The target is a toxin from bacteria, and the sequence shown may be only one domain of it. The binder is a nanobody. Every structure here is modelled, and every verdict on binding is a computer's judgement, not a laboratory result.

Target sequence: MKVHKSALKHGIPEEDSIYAATWALWIEDLDEDSPARQLRLGFDQSGRLLEIVLLVFDSGNELIIHSMKARPHMKNLLP

Starting design: QVKLQESGGGLVQPGESLTLSCAVSVRGIRIDTIGWYRQAPGKQREMVASIFSRGSTIYLDSVKGRFTVSRDNTKNTVKLQMNSLKPEDTAIYYCNAENLSADDDEDYWGQGTQVTVSS

The predicted pose of the binder on its target:
Amino acid sequence: MKVHKSALKHGIPEEDSIYAATWALWIEDLDEDSPARQLRLGFDQSGRLLEIVLLVFDSGNELIIHSMKARPHMKNLLP
Amino acid sequence: QVKLQESGGGLVQPGESLTLSCAVSVRGIRIDTIGWYRQAPGKQREMVASIFSRGSTIYLDSVKGRFTVSRDNTKNTVKLQMNSLKPEDTAIYYCNAENLSADDDEDYWGQGTQVTVSS
């Protein structure tokens, strides 16, 4: 799992984004296209809920392209 | 290019229903969510209901069970069914479209439609 430069603009460290995406509590495909675009909601190691978009390539490689502190209404997706 | 056009607002009595519609025209931009926000005078704009392209929905707690957001892909419209309306629901309702992976975090907004629930 790698982090694209575009995922750094909200000041989320790469390691926090990787942690939250790896242990995400919510995963949803945003479309049916390839590579797959997924929304993931997960906590980082400091307890922040992150709102993450990542690509899943046919190879199985994963690339985080967006990462930010989750907006309050996104919490309503969590189980 | 994203164009959003709201309709269906009006003046109603408490307990009545309204249906808002948002005509959505999207070109060259990927949209992940379409939703409804509202703003009452002197208050901050708040998310009311949102629908994802694959059908998941989010609601503001105070409208859950009364409001339903739905999508008609054949007509490129998103509807907000508002039941059991209360004076507290009085606001300008805005259609919003969003790309969750956009670098600029740009949101697209309609001009708004007024909903007034008289006491």

The site on the target mixes three kinds of surface. Glu28, Asp29, Asp31, Glu32 and Asp33 make an acidic stretch. Leu30, Leu39, Val53, Ile65 and Leu77 offer nonpolar patches. Lys9, Arg37 and Arg71 add positive charge. The starting nanobody meets the acids with Arg30 (CDR1) and Arg54 (CDR2), the nonpolar patches with Phe52 and Ile58 (CDR2) and Leu100 (CDR3), and Arg71 with Glu98 (CDR3). Each question compares a variant with the working design, the best so far, which changes only when a variant ranks above it.

Should R30H/I58Y/E98Y be considered a gain-of-binding variant?

Prediction: No, it loses binding, and by a wide margin, so the working design stands. Arg30 pairs with the target's Asp31 and Asp33, Ile58 packs on His73 and Leu77, and Glu98 pairs with Arg71. The variant's pose is too uncertain to show what replaces these. One likely cost is charge: tyrosine at 98 cannot answer Arg71 as glutamate does.

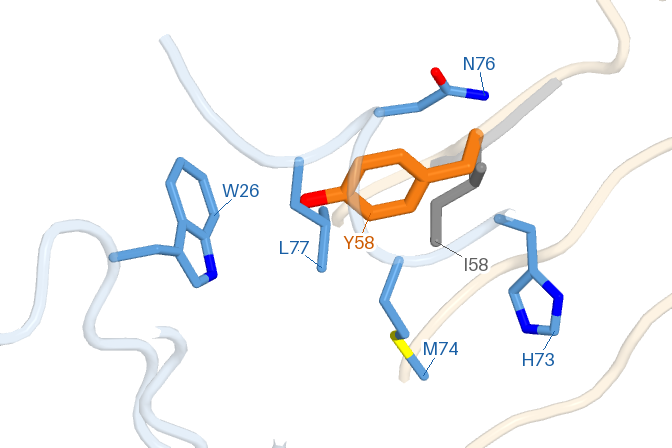
I58Y laid onto the earlier design's pose, with the old side chain gray, the new one orange and target residues including His73 and Leu77 blue. Throughout, dashed lines are the polar contacts of just the one model drawn; the text goes by what most predictions agree on, which may be fewer bonds.

Does the R30G/I58T/Y59W variant retain less affinity for the target than the working design?

Prediction: No, it retains about the same, and the working design is unchanged. Gly30 loses the salt bridges to target Asp31 and Asp33. In CDR2, Thr58 still packs on His73 and Leu77 and adds Met74, while Trp59 keeps its backbone hydrogen bond to Asn76 and now packs there too. These CDR2 contacts may offset the lost charge pairs.

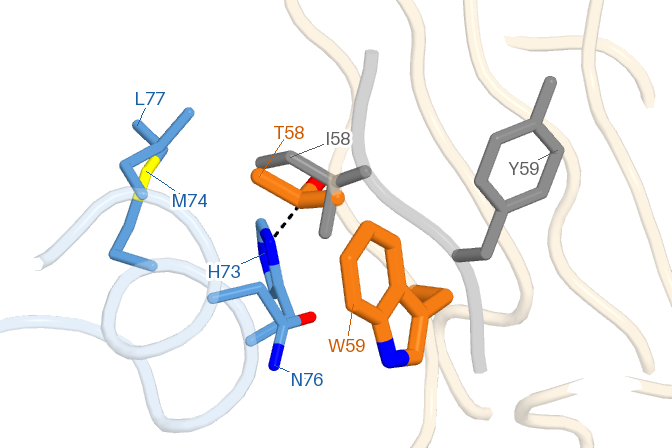
I58T and Y59W beside target residues His73, Met74, Asn76 and Leu77.

I'd welcome your opinion on whether I58R/Y59L/D104N pushes the affinity of the binder up or down.

Prediction: Down, steeply; the edits are dropped. Ile58 packs on the target's His73 and Leu77, Tyr59 gives a backbone hydrogen bond to Asn76, and Asp104 (CDR3) only grazes Lys9. No reliable pose shows the new contacts. Arginine at 58 puts a charge where a nonpolar side chain sat, which may be part of the problem.

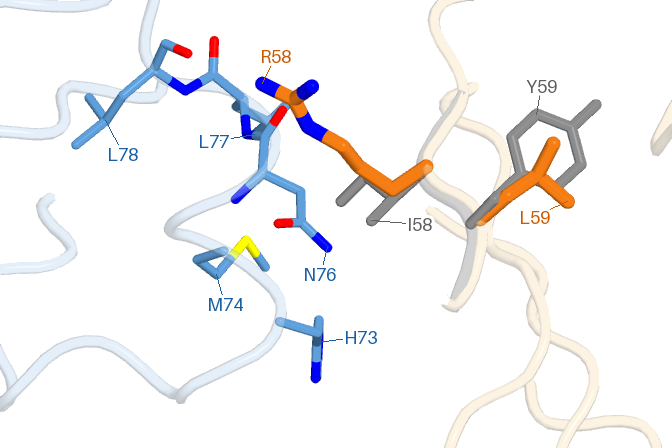
I58R and Y59L laid onto the earlier design's pose, near target His73, Asn76 and Leu77.

In what direction, if any, would N99R/L100Y/D105I move binding to the target?

Prediction: Upward, and this CDR3 variant becomes the working design. Leu100 packs only on the target's Leu39; Tyr100 reaches Leu30, Leu39, Glu51, Val53 and His66, and hydrogen-bonds to Glu51 and Arg71. Ile105 gives up Asp105's salt bridge with Lys9 to pack on Met68 and Arg71. Arg99 finds no steady partner. Tyrosine's larger, partly polar side chain plausibly suits this mixed surface, though the edits are not separated.

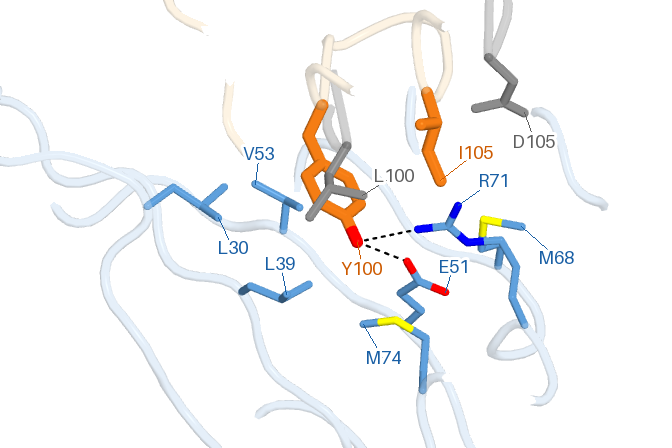
L100Y and D105I among target residues Leu39, Glu51, Val53, Met68 and Arg71.

Should S53R/S56P be considered a gain-of-binding variant?

Prediction: Yes, it gains binding, and both CDR2 edits are carried forward. Ser53 hydrogen-bonds to the backbone of target Leu30; Arg53 instead packs on Asp31 and forms a salt bridge with Glu32. Pro56 trades a hydrogen bond to Glu28 for packing on Trp26 and Glu28. A positive charge facing acids is a likely contributor, but the pair was tried together.

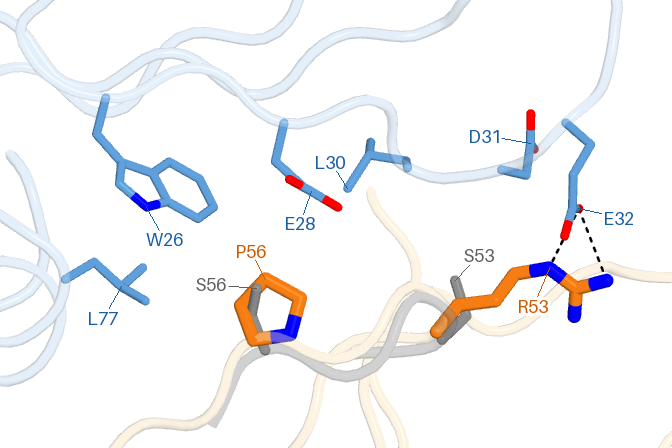
S53R and S56P beside target Trp26, Glu28, Asp31 and Glu32.

Does the F52D/D103L/D104N variant retain less affinity for the target than the working design?

Prediction: Yes, it retains far less, and the working design stays. Phe52 (CDR2) packs on the target's Leu30, Leu39 and Leu77. In CDR3, Asp103 gives a backbone hydrogen bond to Lys9, and Asp104 now forms a salt bridge with it. The variant's own contacts cannot be read with confidence. Aspartate at 52 probably fits badly, being charged where the neighbors are leucines.

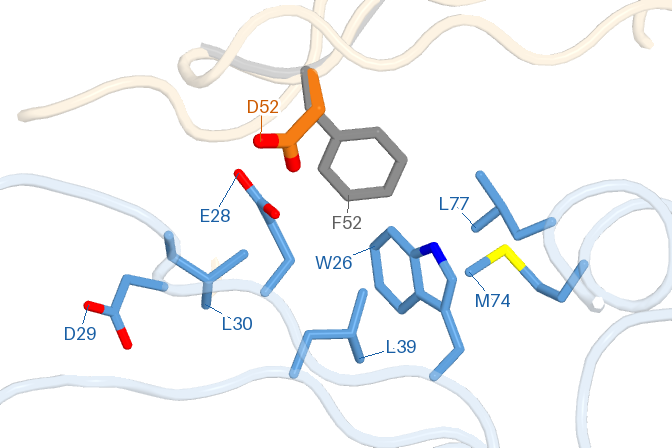
F52D laid onto the earlier design's pose, near target Leu30, Leu39 and Leu77.

I'd welcome your opinion on whether F52Y/Y100S pushes the affinity of the binder up or down.

Prediction: Down, by a large amount; neither edit is kept. Phe52 packs on three target leucines, and Tyr100 covers Leu30, Leu39, Glu51 and Val53 while hydrogen-bonding to Glu51 and Arg71. The model gives no dependable view of their replacements. Serine is too small to cover what Tyr100 covers, a probable loss, though F52Y may share in it.

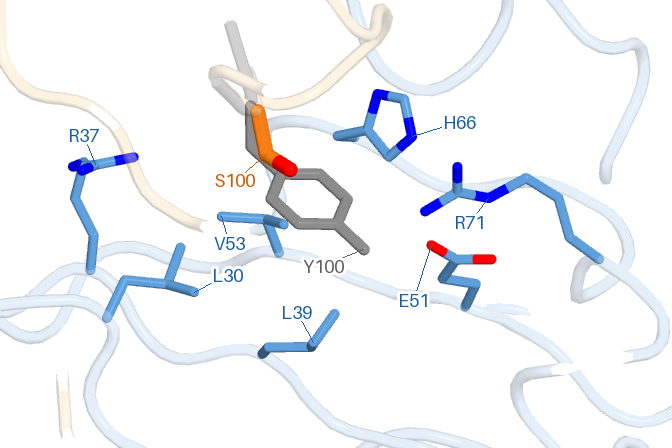
Y100S laid onto the earlier design's pose, with target Leu39, Glu51, Val53 and Arg71.

In what direction, if any, would T33V/D104G/D107Q move binding to the target?

Prediction: Upward, and the variant becomes the working design. Yet the contacts do not say why. Position 33 (CDR1) has no steady target contact before or after. Gly104 gives up Asp104's salt bridge with Lys9 and only brushes Lys9 and His66, while Gln107 lightly touches Arg71.

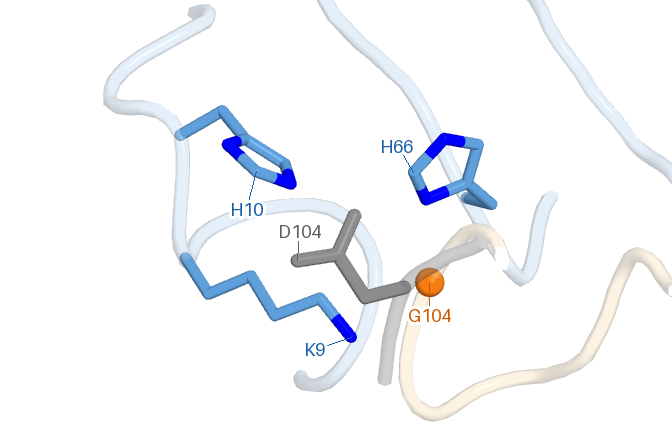
D104G beside target Lys9, His10 and His66.

Should R30H/R99Y/A102I be considered a gain-of-binding variant?

Prediction: No, binding is neutral, and the working design stays as it is. His30 swaps a salt bridge with target Asp33 for a hydrogen bond. Tyr99 removes a positive charge lying near Arg37 but touches it only lightly. Ile102 loses a backbone hydrogen bond to Lys9 and packs on His4 and Ser6. Gains and losses may simply balance.

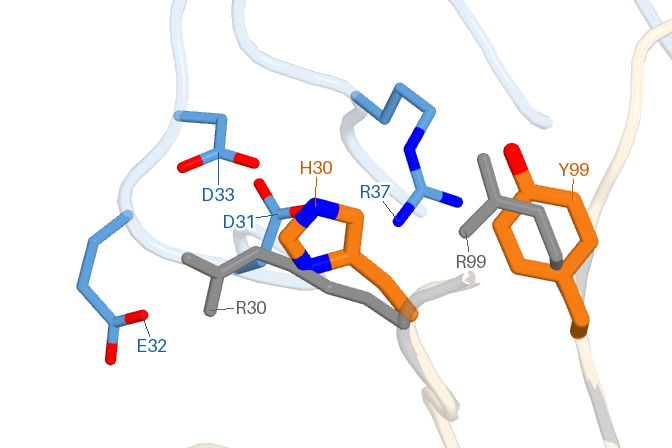
R30H and R99Y near target Asp31, Glu32, Asp33 and Arg37.

Does the R54L/E98M/Y100F variant retain less affinity for the target than the working design?

Prediction: Yes, it retains much less, and all three edits are set aside. Arg54 pairs with the target's Glu28 and Glu32, Glu98 pairs with Arg71, and Tyr100 hydrogen-bonds to Glu51 and Arg71. No trustworthy pose shows the new side chains at work. Leucine and methionine cannot form those salt bridges, a likely cost, but the three effects cannot be separated.

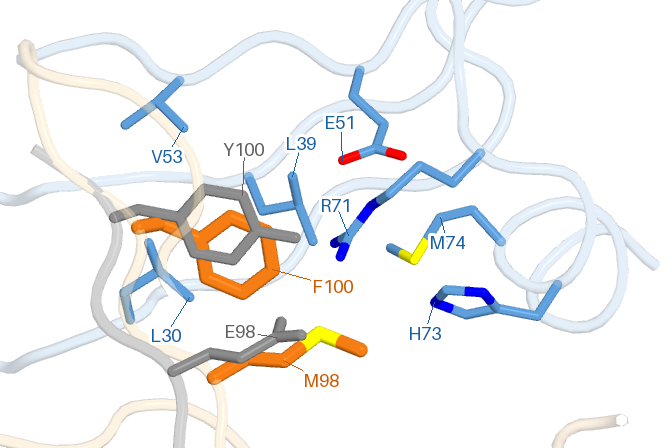
E98M and Y100F near target Leu39, Glu51, Val53 and Arg71.

I'd welcome your opinion on whether R99S/Y100E/I105V pushes the affinity of the binder up or down.

Prediction: Down, and heavily; the working design is untouched. Arg99 lies near the target's like-charged Arg37, Tyr100 spans Leu30, Leu39, Glu51 and Val53, and Ile105 packs on Met68 and Arg71. The replacements cannot be placed reliably. Glutamate at 100 would bring a negative charge toward nonpolar residues and Glu51, a plausible source of trouble.

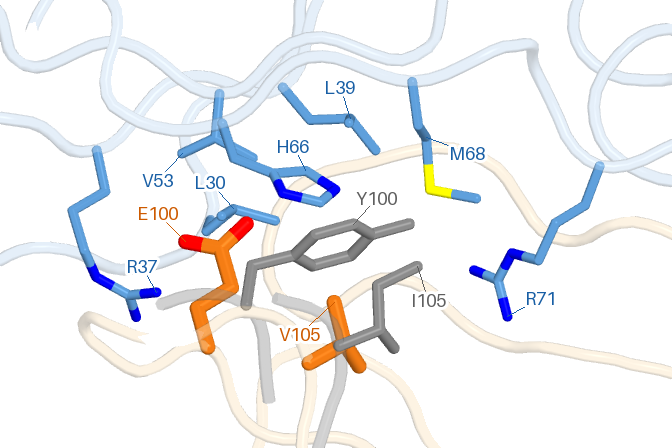
Y100E and I105V laid onto the earlier design's pose, near target Leu39, Val53, Met68 and Arg71.

In what direction, if any, would R30S/P56T/Y100L move binding to the target?

Prediction: No direction; it stays about level, and the working design remains. Ser30 loses the salt bridge with target Asp33. Thr56 still packs on Trp26 and Glu28 and adds a hydrogen bond to Glu28. Leu100 drops Tyr100's side-chain hydrogen bonds but packs on Leu39 and Val53 and keeps the backbone hydrogen bond to Arg37. Leucine's nonpolar character may preserve enough there.

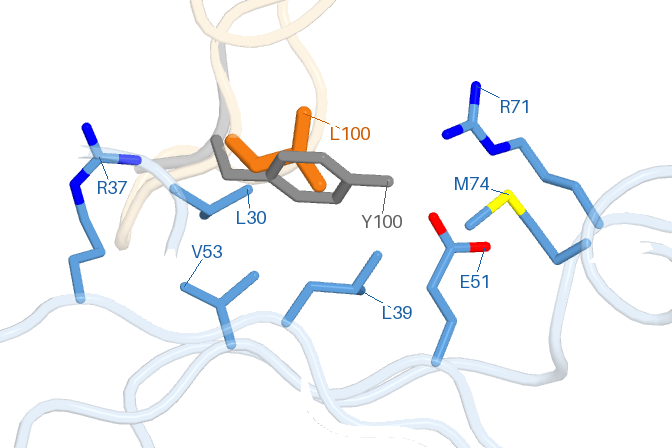
Y100L among target residues Leu30, Leu39, Glu51, Val53 and Arg71.

Should Y100N/G104S/I105M be considered a gain-of-binding variant?

Prediction: No, it loses binding, to a large degree, and nothing is carried forward. Asn100 keeps the backbone hydrogen bond to target Arg37 but packs only on Val53, losing Leu30, Leu39 and Glu51. Met105 holds Arg71 and lets go of Met68. Ser104 still only grazes Lys9. Asparagine is smaller and more polar than tyrosine, which probably leaves the nonpolar patch poorly covered.

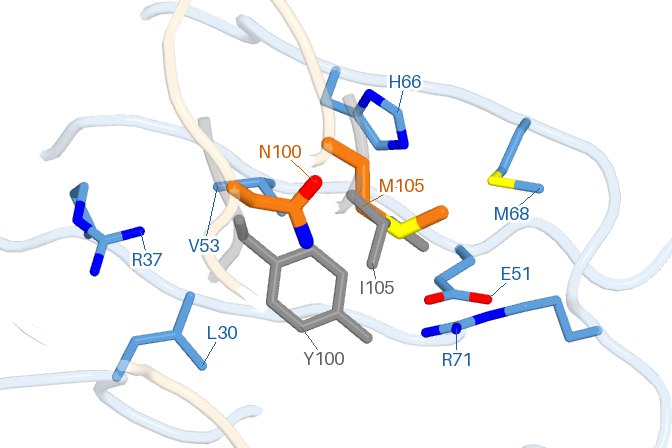
Y100N and I105M beside target Leu30, Val53, Met68 and Arg71.

Does the E98R/S101A variant retain less affinity for the target than the working design?

Prediction: Yes, it retains far less, so the working design holds. Glu98 forms a salt bridge with the target's Arg71; Arg98 packs against that same residue with a matching positive charge. Ser101, also in CDR3, has only slight contact with Ile65 and His66, and Ala101 has none that lasts. Repulsion between the arginines is the likeliest reason.

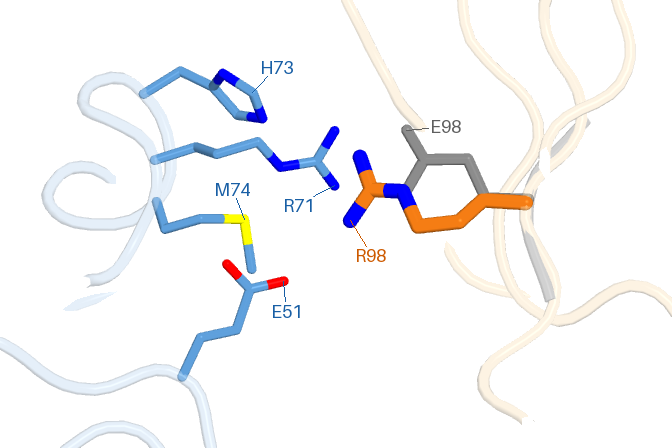
E98R beside target Glu51, Arg71, His73 and Met74.

I'd welcome your opinion on whether R54V/P56Y/R99E pushes the affinity of the binder up or down.

Prediction: Down, by a wide margin; the edits are discarded. Arg54 pairs with target Glu28 and Glu32, whereas Val54 just skims Asp29 and Leu30. Tyr56 keeps Trp26 and Glu28 and adds a hydrogen bond to Glu28, and Glu99 has no steady contact. Arg53 also loses its salt bridge with Glu32. Less positive charge against the acidic stretch probably hurts.

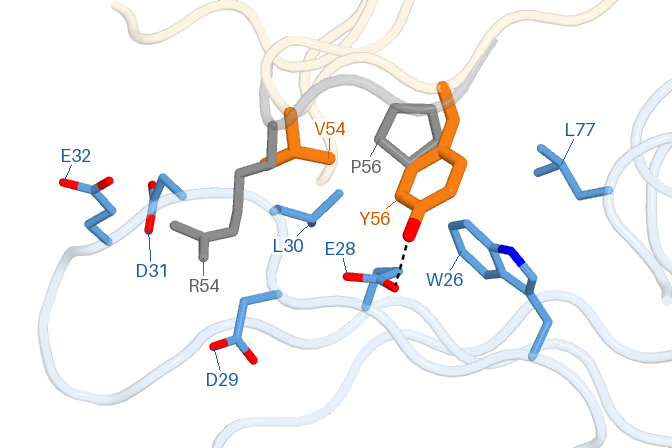
R54V and P56Y near target Trp26, Glu28, Asp29 and Glu32.

In what direction, if any, would R30Y/P56K/I105H move binding to the target?

Prediction: Downward, a long way, and the working design stays. Tyr30 loses the salt bridge with target Asp33, and Lys56 leaves Trp26 and Glu28 to pack on Leu77. His105 still packs on Met68 and Arg71, as Ile105 does, so contacts there explain little. Histidine's greater polarity may matter, but that is a guess among three edits.

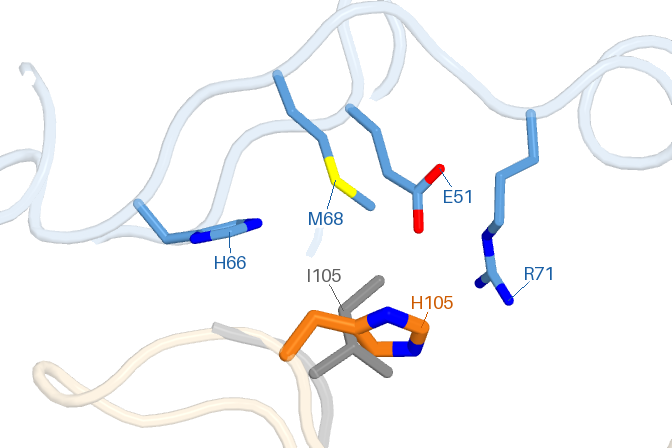
I105H beside target Glu51, His66, Met68 and Arg71.

Should I34M/A102Y/E106L be considered a gain-of-binding variant?

Prediction: Yes, it gains binding, and all three edits join the working design. Ala102 offers a backbone hydrogen bond to target Lys9; Tyr102 keeps it and also packs on His4, Ser6 and Ile65. Positions 34 (CDR1) and 106 (CDR3) have no steady target contact in either version. Tyrosine's larger side chain is a reasonable explanation, not an isolated one.

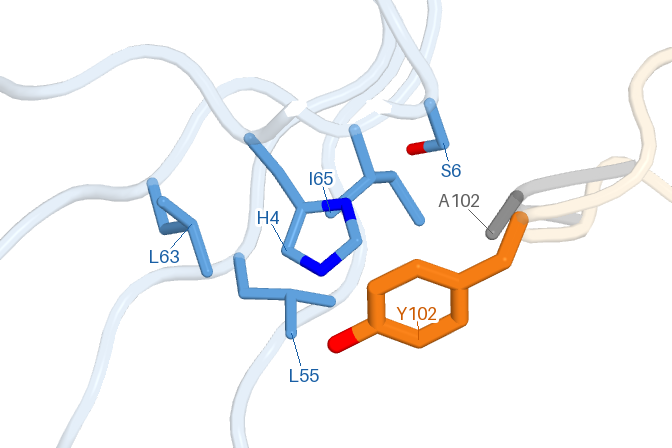
A102Y among target residues His4, Ser6, Leu55, Leu63 and Ile65.

Does the R30S/Y100L/Y102A variant retain less affinity for the target than the working design?

Prediction: No, it retains about the same, and the working design is not replaced. Ser30 loses salt bridges with target Glu32 and Asp33. Leu100 still packs on Leu30, Leu39 and Val53, without Tyr100's side-chain hydrogen bonds. Ala102 keeps the backbone hydrogen bond to Lys9 and packing on Ile65, but loses His4 and Ser6. The contacts lost would suggest a decline, so they do not explain this result.

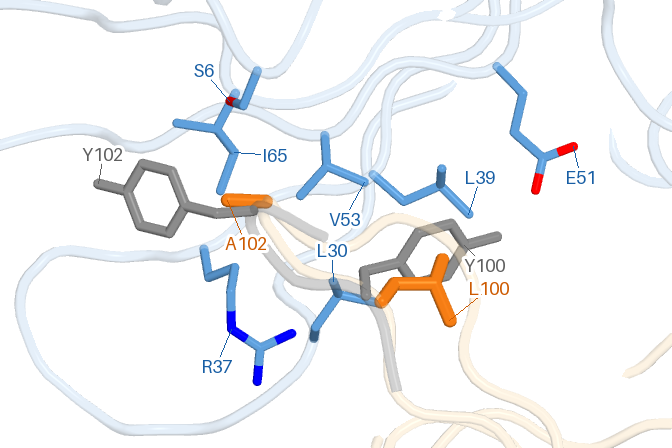
Y100L and Y102A near target Ser6, Leu39, Val53 and Ile65.

I'd welcome your opinion on whether R30F/R54P/R99Q pushes the affinity of the binder up or down.

Prediction: Down, clearly, and the working design stays. Phe30 packs on target Asp31 but loses the salt bridges with Glu32 and Asp33. Pro54 exchanges Asp29 and Asp31 for Glu28, and Gln99 barely meets Arg37. Arg53 loses its salt bridge with Glu32 as well. Removing positive charge near so many acids is a probable cause.

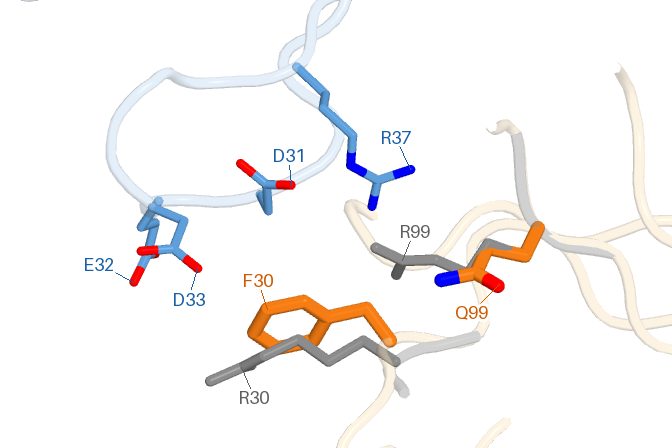
R30F and R99Q near target Asp31, Glu32, Asp33 and Arg37.

The best design overall is therefore the working design with N99R/L100Y/D105I, S53R/S56P, T33V/D104G/D107Q and I34M/A102Y/E106L. It is predicted to bind far better than the start.

Final design: QVKLQESGGGLVQPGESLTLSCAVSVRGIRIDVMGWYRQAPGKQREMVASIFRRGPTIYLDSVKGRFTVSRDNTKNTVKLQMNSLKPEDTAIYYCNAERYSYDGILQYWGQGTQVTVSS

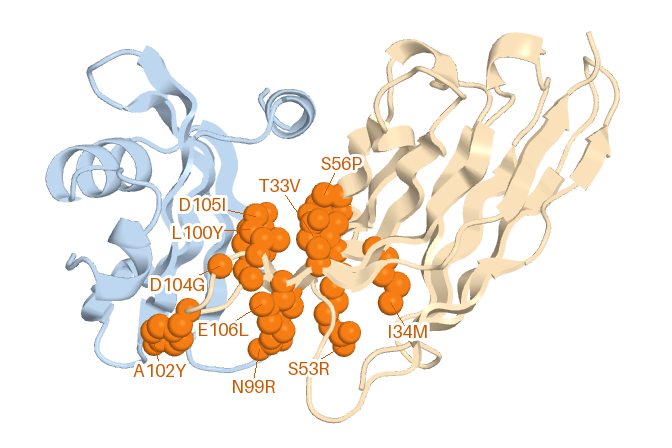
The whole final complex, with the target pale blue, the binder pale orange and the side chains that differ from the start shown as orange spheres.

What does this target want from a binder? The predictions favor a broad, mostly nonpolar side chain at 100, over Leu39 and Val53. Tyrosine serves, and leucine twice holds level; serine, glutamate and asparagine all appear in much weaker variants, as does phenylalanine, though always with other edits. They also favor glutamate at 98 opposite Arg71, since tyrosine, methionine and arginine there all accompany large predicted losses.

In CDR2, keep Phe52 against the leucines and a modest, uncharged side chain at 58: isoleucine or threonine, not arginine. Arginines at 53 and 54 suit the acidic stretch, and every replacement of Arg54 comes with a predicted loss. Arg30 matters less, as glycine, serine and histidine there each appear in a variant that holds level. Ile105 looks worth keeping, because valine, methionine and histidine all sit in much weaker variants. Tyr102 adds contacts, but its value is uncertain, since a variant with alanine there ranks about the same.

Avoid placing negative charge against the leucines, positive charge against Arg71, or small polar side chains at 100. Most edits came in groups, so these are leanings of the predictions, not separate proofs.